# Designing a minibinder against an ANTAR domain-containing protein

The starting design is a 67-residue minibinder that lays its first and third helices against an ANTAR domain-containing protein from Streptomycetaceae. All structures and effects on binding here are a model's predictions, not measurements.

Target sequence: MNGPQEEARLAVRRARQRLTEDAAALMAASGEAAEIGMETRAEELRRAVLVAWSTGVAPEDIAQDAGVELRVIRGWAVPGRTRPGS

Starting design: SEDFEILLSHLLPLFSEGLTKESVESLRELLSQFPPSAPIRLMSDFVEYLYRRYFGEEEEEERRRRR

Binder helix 1 runs from the target's A23 and M27, past L19, to V72 and W76. Binder helix 3 covers the target's M27 and M38 and gathers several side chains around its E35. Each round mutates the running best, initially this design, and the mutations are kept only if the variant beats it.

## Round 1: F4L/L12V/E17D

Binder F4 rests on target A23, A24 and M27, L12 rests on L19, A42 and V68, and E17 pairs with R71. Does F4L/L12V/E17D make the association less stable?

Result: Yes, the predicted association is far less stable. No reliable pose emerges. All three side chains shrink, so they may fall short of their partners.

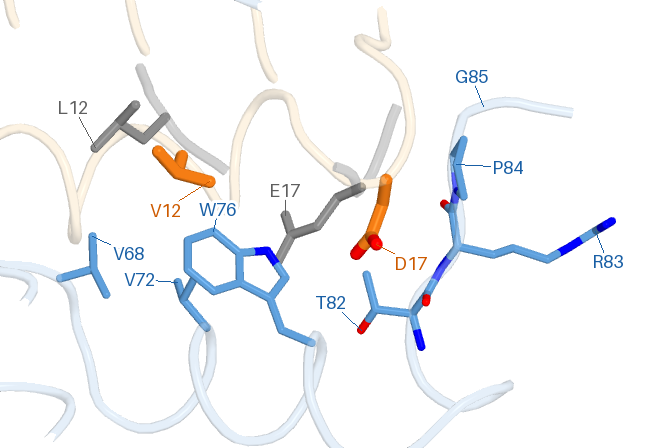
L12V/E17D overlaid on the earlier pose with target V68, V72 and W76, with old side chains gray, new ones orange and target residues blue. In every panel, a dashed line is a polar contact in that particular model; the text counts only contacts that most of the models share.

## Round 2: F4H/L11F/P13Y

Binder F4 covers the target's A23 patch, L11 grazes M27 and M38, and P13 meets V72. Would F4H/L11F/P13Y tighten or loosen the grip?

Result: Loosen it greatly, the model predicts, leaving the binder's placement uncertain. Polar histidine may suit the nonpolar patch poorly, and the other two rings may crowd the interface.

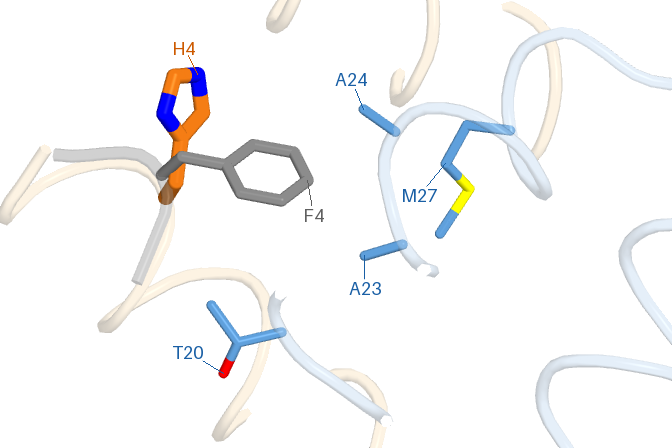
F4H with target T20, A23, A24 and M27.

## Round 3: L11F/F46L/Y49D

Binder L11 is marginal, F46 spans target M27, A34, E35 and M38, and Y49 contacts G31 and hydrogen-bonds to E35. True or false: L11F/F46L/Y49D would cost binding.

Result: True, much predicted binding is lost. The complex has no dependable pose. Leucine covers less than phenylalanine, and aspartate may repel the target's E35.

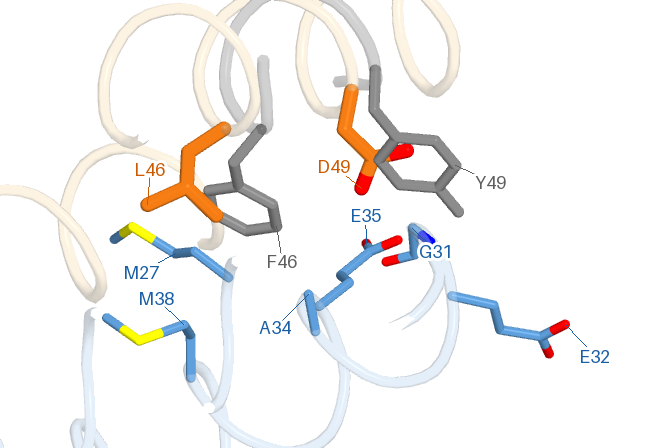
F46L/Y49D overlaid on the earlier pose with target M27, G31, E35 and M38.

## Round 4: E5P/P13L/E17R

Binder E5 touches target T20 and makes a backbone hydrogen bond with R16, while P13 meets V72 and E17 pairs with R71. Does E5P/P13L/E17R improve binding?

Result: No, predicted binding is worse. L13 still meets target V72, but P5 only packs against R16, and R17 hardly reaches R71. Binder F4 also loses target A24 and M27. These losses probably outweigh a new contact between binder S9 and target V68.

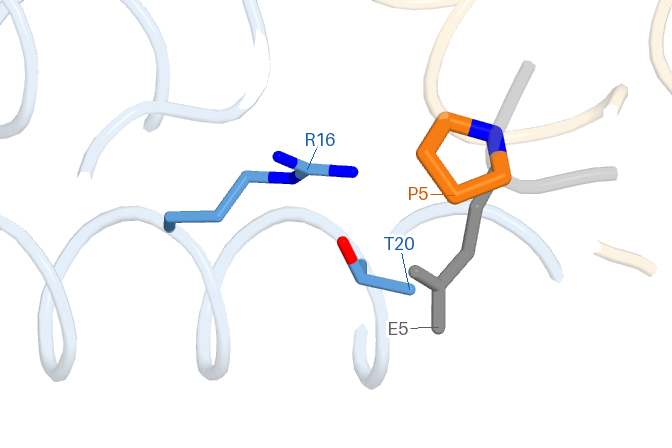
E5P with target R16 and T20.

## Round 5: L8A/L50Y/R53K

Binder L8 sits on target L19, T20 and A23. Binder L50 and R53 flank the target's E35, with R53 forming a salt bridge. How is binding affected by L8A/L50Y/R53K?

Result: Very negatively in the prediction, with no clear pose. Lysine keeps the charge, so a gap at position 8 or bulk at 50 is the likelier cause.

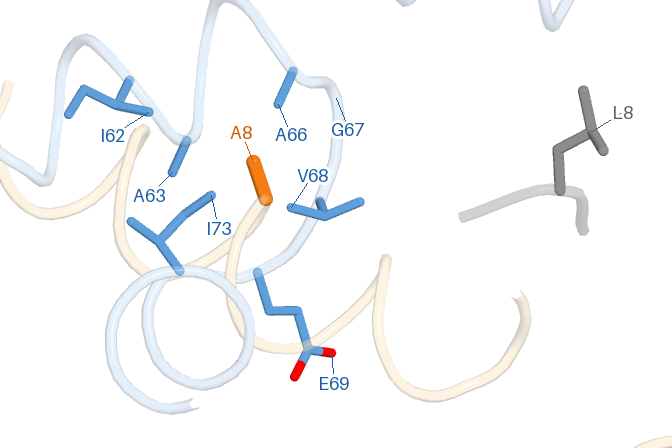
L8A overlaid on the earlier pose with target A66, G67 and V68.

## Round 6: L8K/G18S/F46Y

Binder L8 and F46 lie against target L19 and M27 respectively, while loop residue G18 has no steady partner. Does L8K/G18S/F46Y destabilize the association?

Result: Yes, the modelled association is much less stable, and no arrangement is convincing. Burying a charge and a hydroxyl on largely nonpolar surfaces could be costly.

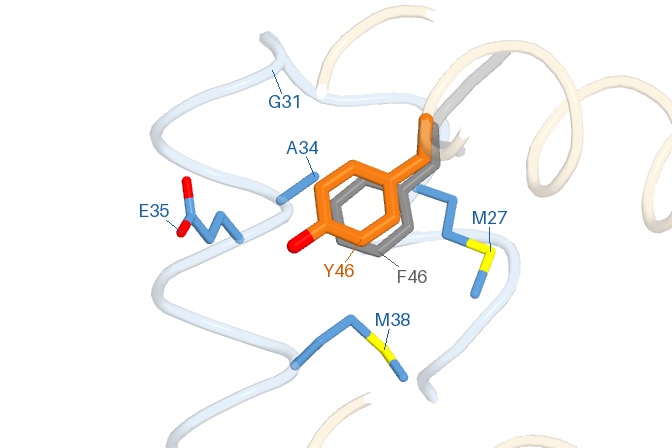
F46Y overlaid on the earlier pose with target M27, A34, E35 and M38.

## Round 7: L8F/Y49A/R53H

Binder L8 packs beside target A23, and both Y49 and R53 bond to E35. Would L8F/Y49A/R53H tighten or loosen the grip?

Result: Loosen it sharply, by prediction. The pose is unresolved. Alanine cannot keep the hydrogen bond, mostly neutral histidine is a poor salt-bridge partner, and phenylalanine may fit badly.

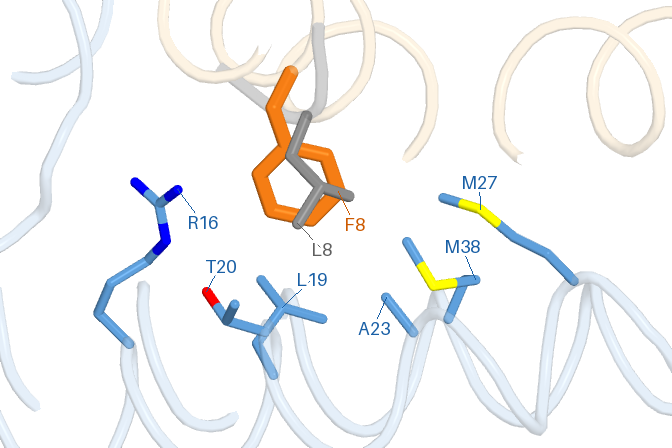
L8F with target L19, T20 and A23.

## Round 8: L8V/S9A/F46L

Binder L8 and F46 provide nonpolar packing, and S9 hydrogen-bonds to target R16 and the G67 backbone. True or false: L8V/S9A/F46L would cost binding.

Result: True, the computed loss is large. The model cannot place the binder with confidence, perhaps because two packing residues shrink as a hydroxyl disappears.

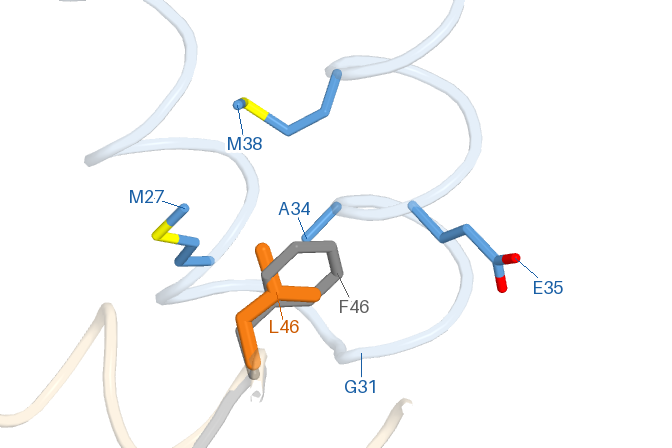
F46L with target M27, A34, E35 and M38.

## Round 9: L12F/F15M/L50F

Binder L12 and F15 share target A42, with F15 also covering M38 and E39, and L50 touches E35. Does L12F/F15M/L50F improve binding?

Result: No, predicted binding is far worse, without a trustworthy pose. All three remain hydrophobic, which suggests that shape matters too.

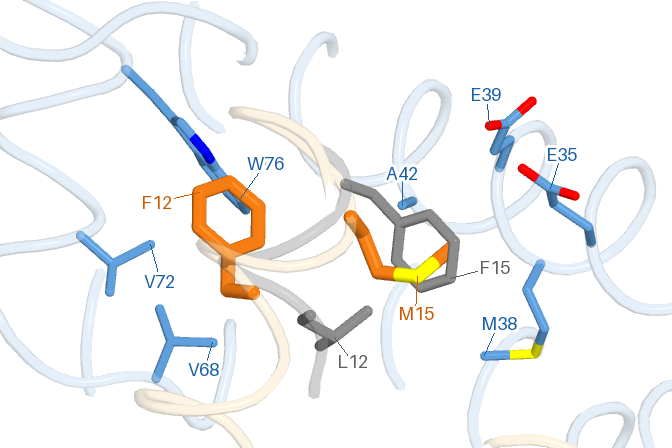
L12F/F15M overlaid on the earlier pose with target M38, A42 and V68.

## Round 10: L12S/E17D/Y54R

Binder L12 faces target L19 and V68, E17 pairs with R71, and Y54 hydrogen-bonds to E35. How is binding affected by L12S/E17D/Y54R?

Result: Very negatively, according to the model. No firm pose appears, although arginine could in principle pair with target E35. Serine may be too polar for its surroundings, or aspartate too short.

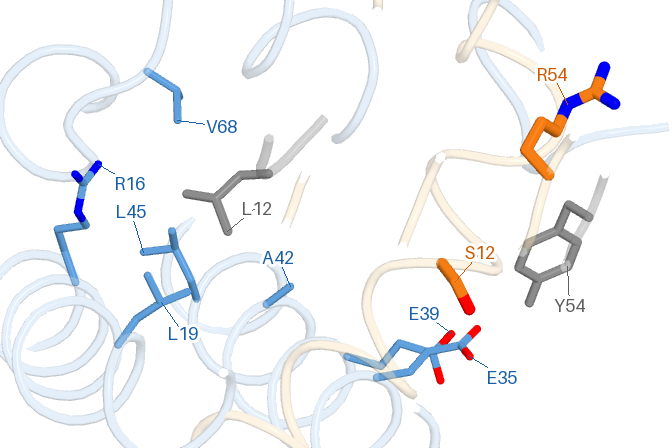
L12S/Y54R overlaid on the earlier pose with target L19, E35, A42 and V68.

## Round 11: E5S/L42F/M43Y

Binder E5 contacts target R16 and T20, L42 rests on A24 and A28, and M43 rests on M27. Does E5S/L42F/M43Y make the association less stable?

Result: Yes, the computed association is less stable. The pose shifts: S5 bonds to the target's G67 backbone, F42 lands on L26 and M27, and Y43 makes only glancing contact. Binder F4 loses all three partners, possibly displaced by the new rings.

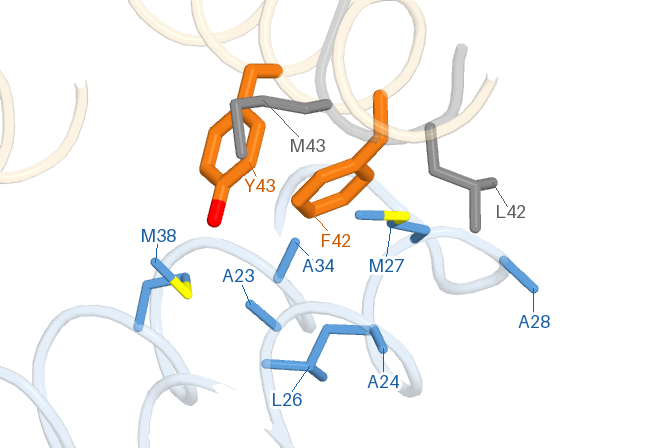
L42F/M43Y with target A24, L26, M27 and A28.

## Round 12: E5D/L12A/Y54H

Binder E5 contacts target R16 and T20, L12 packs on L19, A42 and V68, and Y54 leans on and bonds to E35. Would E5D/L12A/Y54H tighten or loosen the grip?

Result: Tighten it, the model predicts, and this becomes the running best. D5 keeps the backbone hydrogen bond with target R16, and H54 bonds to E35. A12 only brushes target L19 and A42, and binder Y49 loses its bond to E35. The thinner contacts do not explain the gain, and no single mutation can be credited.

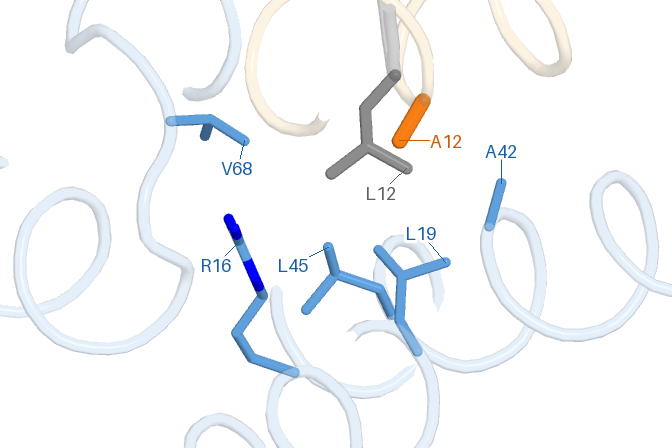
L12A with target L19, A42 and V68.

## Round 13: A12Y/F15N/Y49N

In the new running best, A12 skims target L19 and A42, F15 covers M38, E39 and A42, and Y49 touches G31 and E35. True or false: A12Y/F15N/Y49N would cost binding.

Result: True, predicted binding falls steeply, and the pose is uncertain. The asparagines give up nonpolar surface, while tyrosine may overfill position 12.

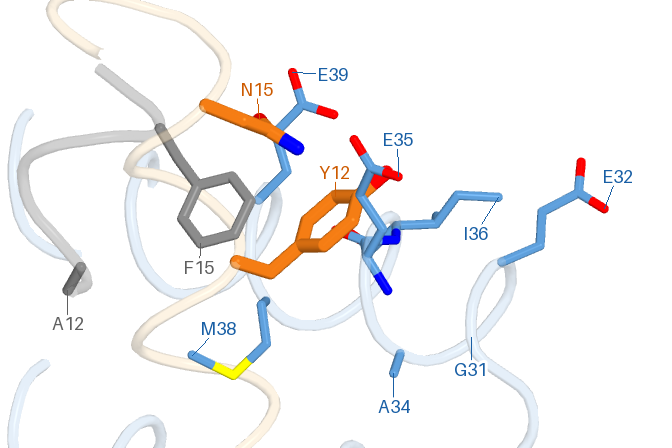
A12Y/F15N overlaid on the earlier pose with target E35, M38 and E39.

## Round 14: H10R/A12P/L42Q

Binder H10 grazes target E69, A12 lies near L19, and L42 packs against M27 and A28. Does H10R/A12P/L42Q improve binding?

Result: No, modelled binding is much worse, with no credible pose. Proline may distort helix 1, and glutamine brings polarity to a nonpolar contact.

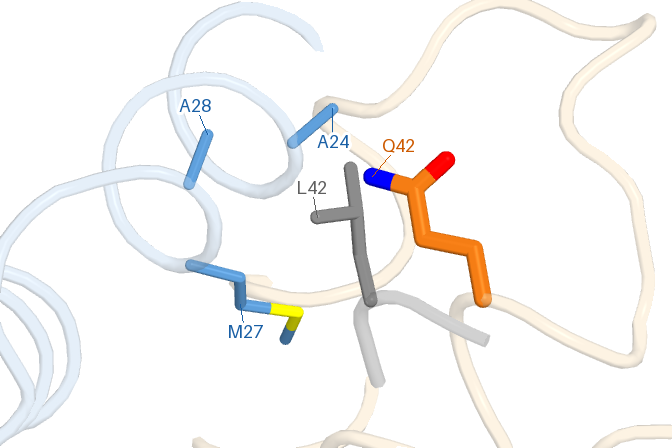
L42Q overlaid on the earlier pose with target A24, M27 and A28.

## Round 15: D5S/L8Y/L50I

Binder D5 bonds with target R16, L8 sits on L19, T20 and A23, and L50 touches E35. How is binding affected by D5S/L8Y/L50I?

Result: Very negatively, the prediction says, and the binder finds no definite position. Every replacement of L8 so far accompanies a large loss, hinting at a close fit for leucine.

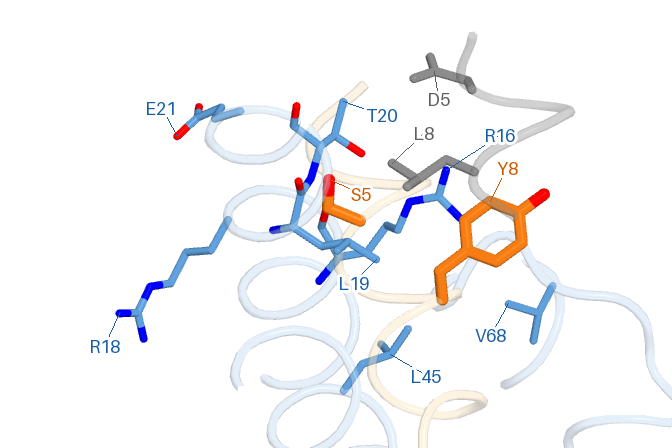
D5S/L8Y overlaid on the earlier pose with target R16, L19 and T20.

## Round 16: F4L/S9E/E17D

Binder F4 covers target A23, A24 and M27. Binder S9 now only skirts target R16, G67 and V68, and E17 skirts R71, W76 and R83. Does F4L/S9E/E17D destabilize the association?

Result: Yes, predicted stability drops greatly, with no reliable pose. F4L and E17D recur from round 1, so either could be responsible, as could the added charge at 9.

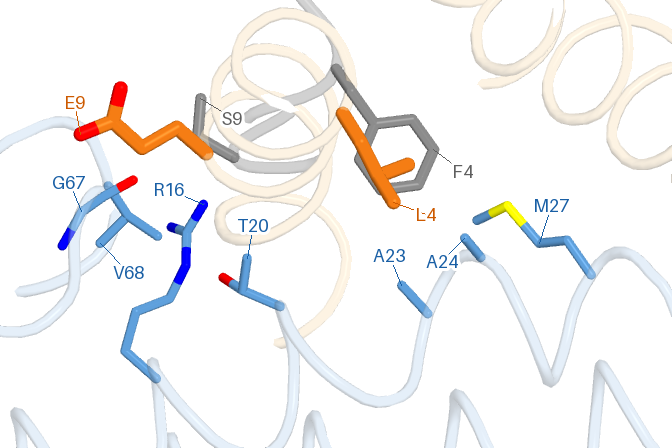
F4L/S9E overlaid on the earlier pose with target R16, A23, M27 and G67.

## Round 17: L8F/G18Q/L50P

Binder L8 packs on target L19, T20 and A23, G18 just reaches R83, and L50 meets E35. Would L8F/G18Q/L50P tighten or loosen the grip?

Result: Loosen it severely in the model, leaving no settled pose. Besides the change at L8, proline probably disrupts helix 3.

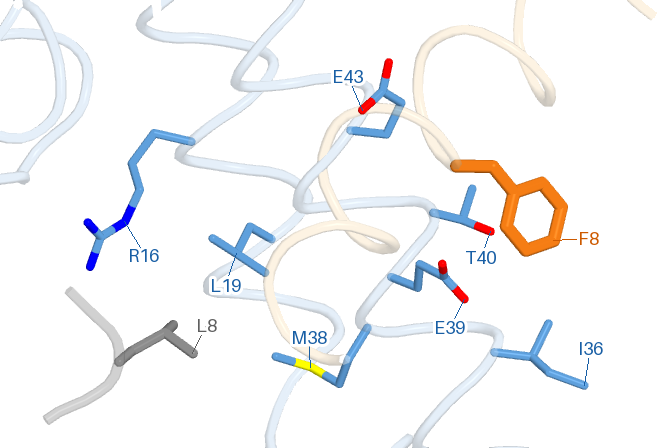
L8F overlaid on the earlier pose with target R16, L19 and M38.

## Round 18: F15L/S16A/R53K

Binder F15 covers target M38, E39 and A42, S16 touches W76, and R53 pairs with E35. True or false: F15L/S16A/R53K would cost binding.

Result: False; it gains predicted binding and becomes the running best. L15 keeps target M38 and E39, A16 settles against A42 and R46, and K53 packs on E35 while retaining the salt bridge. Binder E17 now packs against and hydrogen-bonds to target W76. The smaller side chains may let helix 1 seat better, though their effects are not separated.

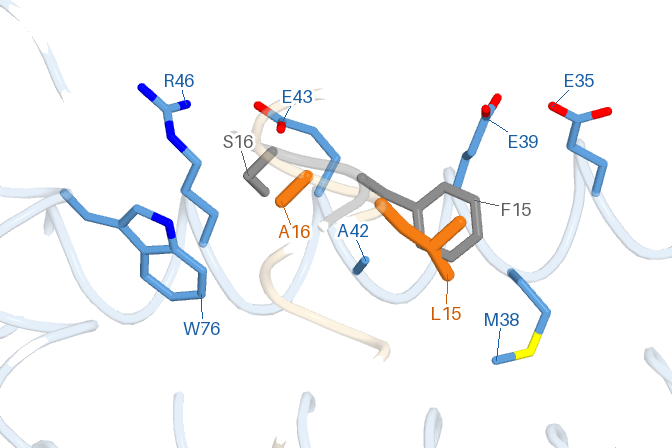
F15L/S16A with target M38, E39, A42, R46 and W76.

## Round 19: D5E/M43I/H54Y

Binder D5 makes its backbone hydrogen bond with target R16, M43 rests on M27, and H54 bonds to E35. Does D5E/M43I/H54Y improve binding?

Result: No, predicted binding is worse. I43 and Y54 keep their predecessors' partners, and binder L42 adds a contact with target M27. However, E5 touches target T20 without the R16 bond, and binder L8 loses target L19, which may account for the decline.

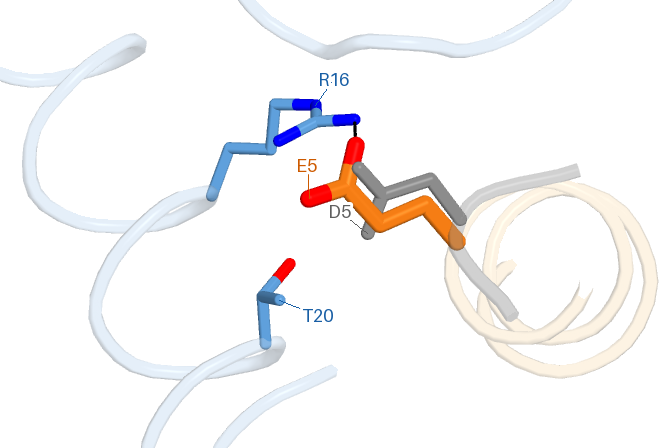
D5E with target R16 and T20.

## What this target wants from a binder

The best design comes from round 18. It carries E5D/L12A/F15L/S16A/R53K/Y54H and is predicted to bind far better than the start, with a confidently modelled interface.

Final design: SEDFDILLSHLAPLLAEGLTKESVESLRELLSQFPPSAPIRLMSDFVEYLYRKHFGEEEEEERRRRR

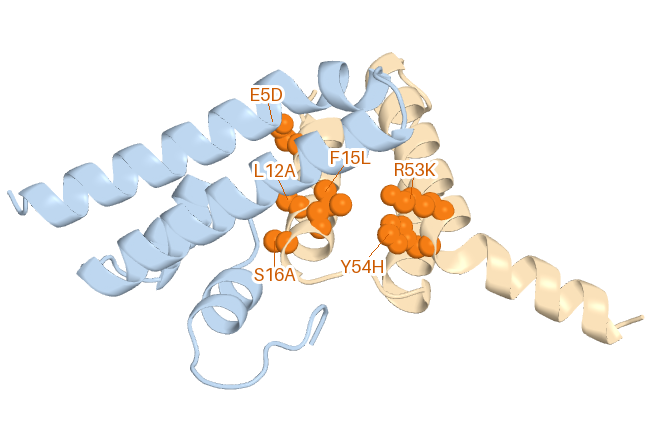
The final complex, with the target pale blue, the binder pale orange and side chains that differ from the start as orange spheres.

Because mutations always come in groups, each preference is an inference. The predictions favor a nonpolar core: binder F4 on target A23, A24 and M27, L8 on L19, T20 and A23, and F46 across M27, A34, E35 and M38. Binder L42 and M43 complete the cover around target A24, M27 and A28.

Further along helix 1, they favor compact nonpolar residues, namely alanine at 12 and 16 and leucine at 15, with P13 against target V72. At the edges, they favor binder D5 by target R16 and E17 by target W76. The target's acidic E35 suits a positive lysine at 53 and a hydrogen-bonding histidine at 54, with binder Y49 and L50 packing nearby.

The predictions argue against replacing binder F4, L8 or F46, putting rings at 12, 42 or 43, bringing an acid near target E35, or adding prolines within the contact helices.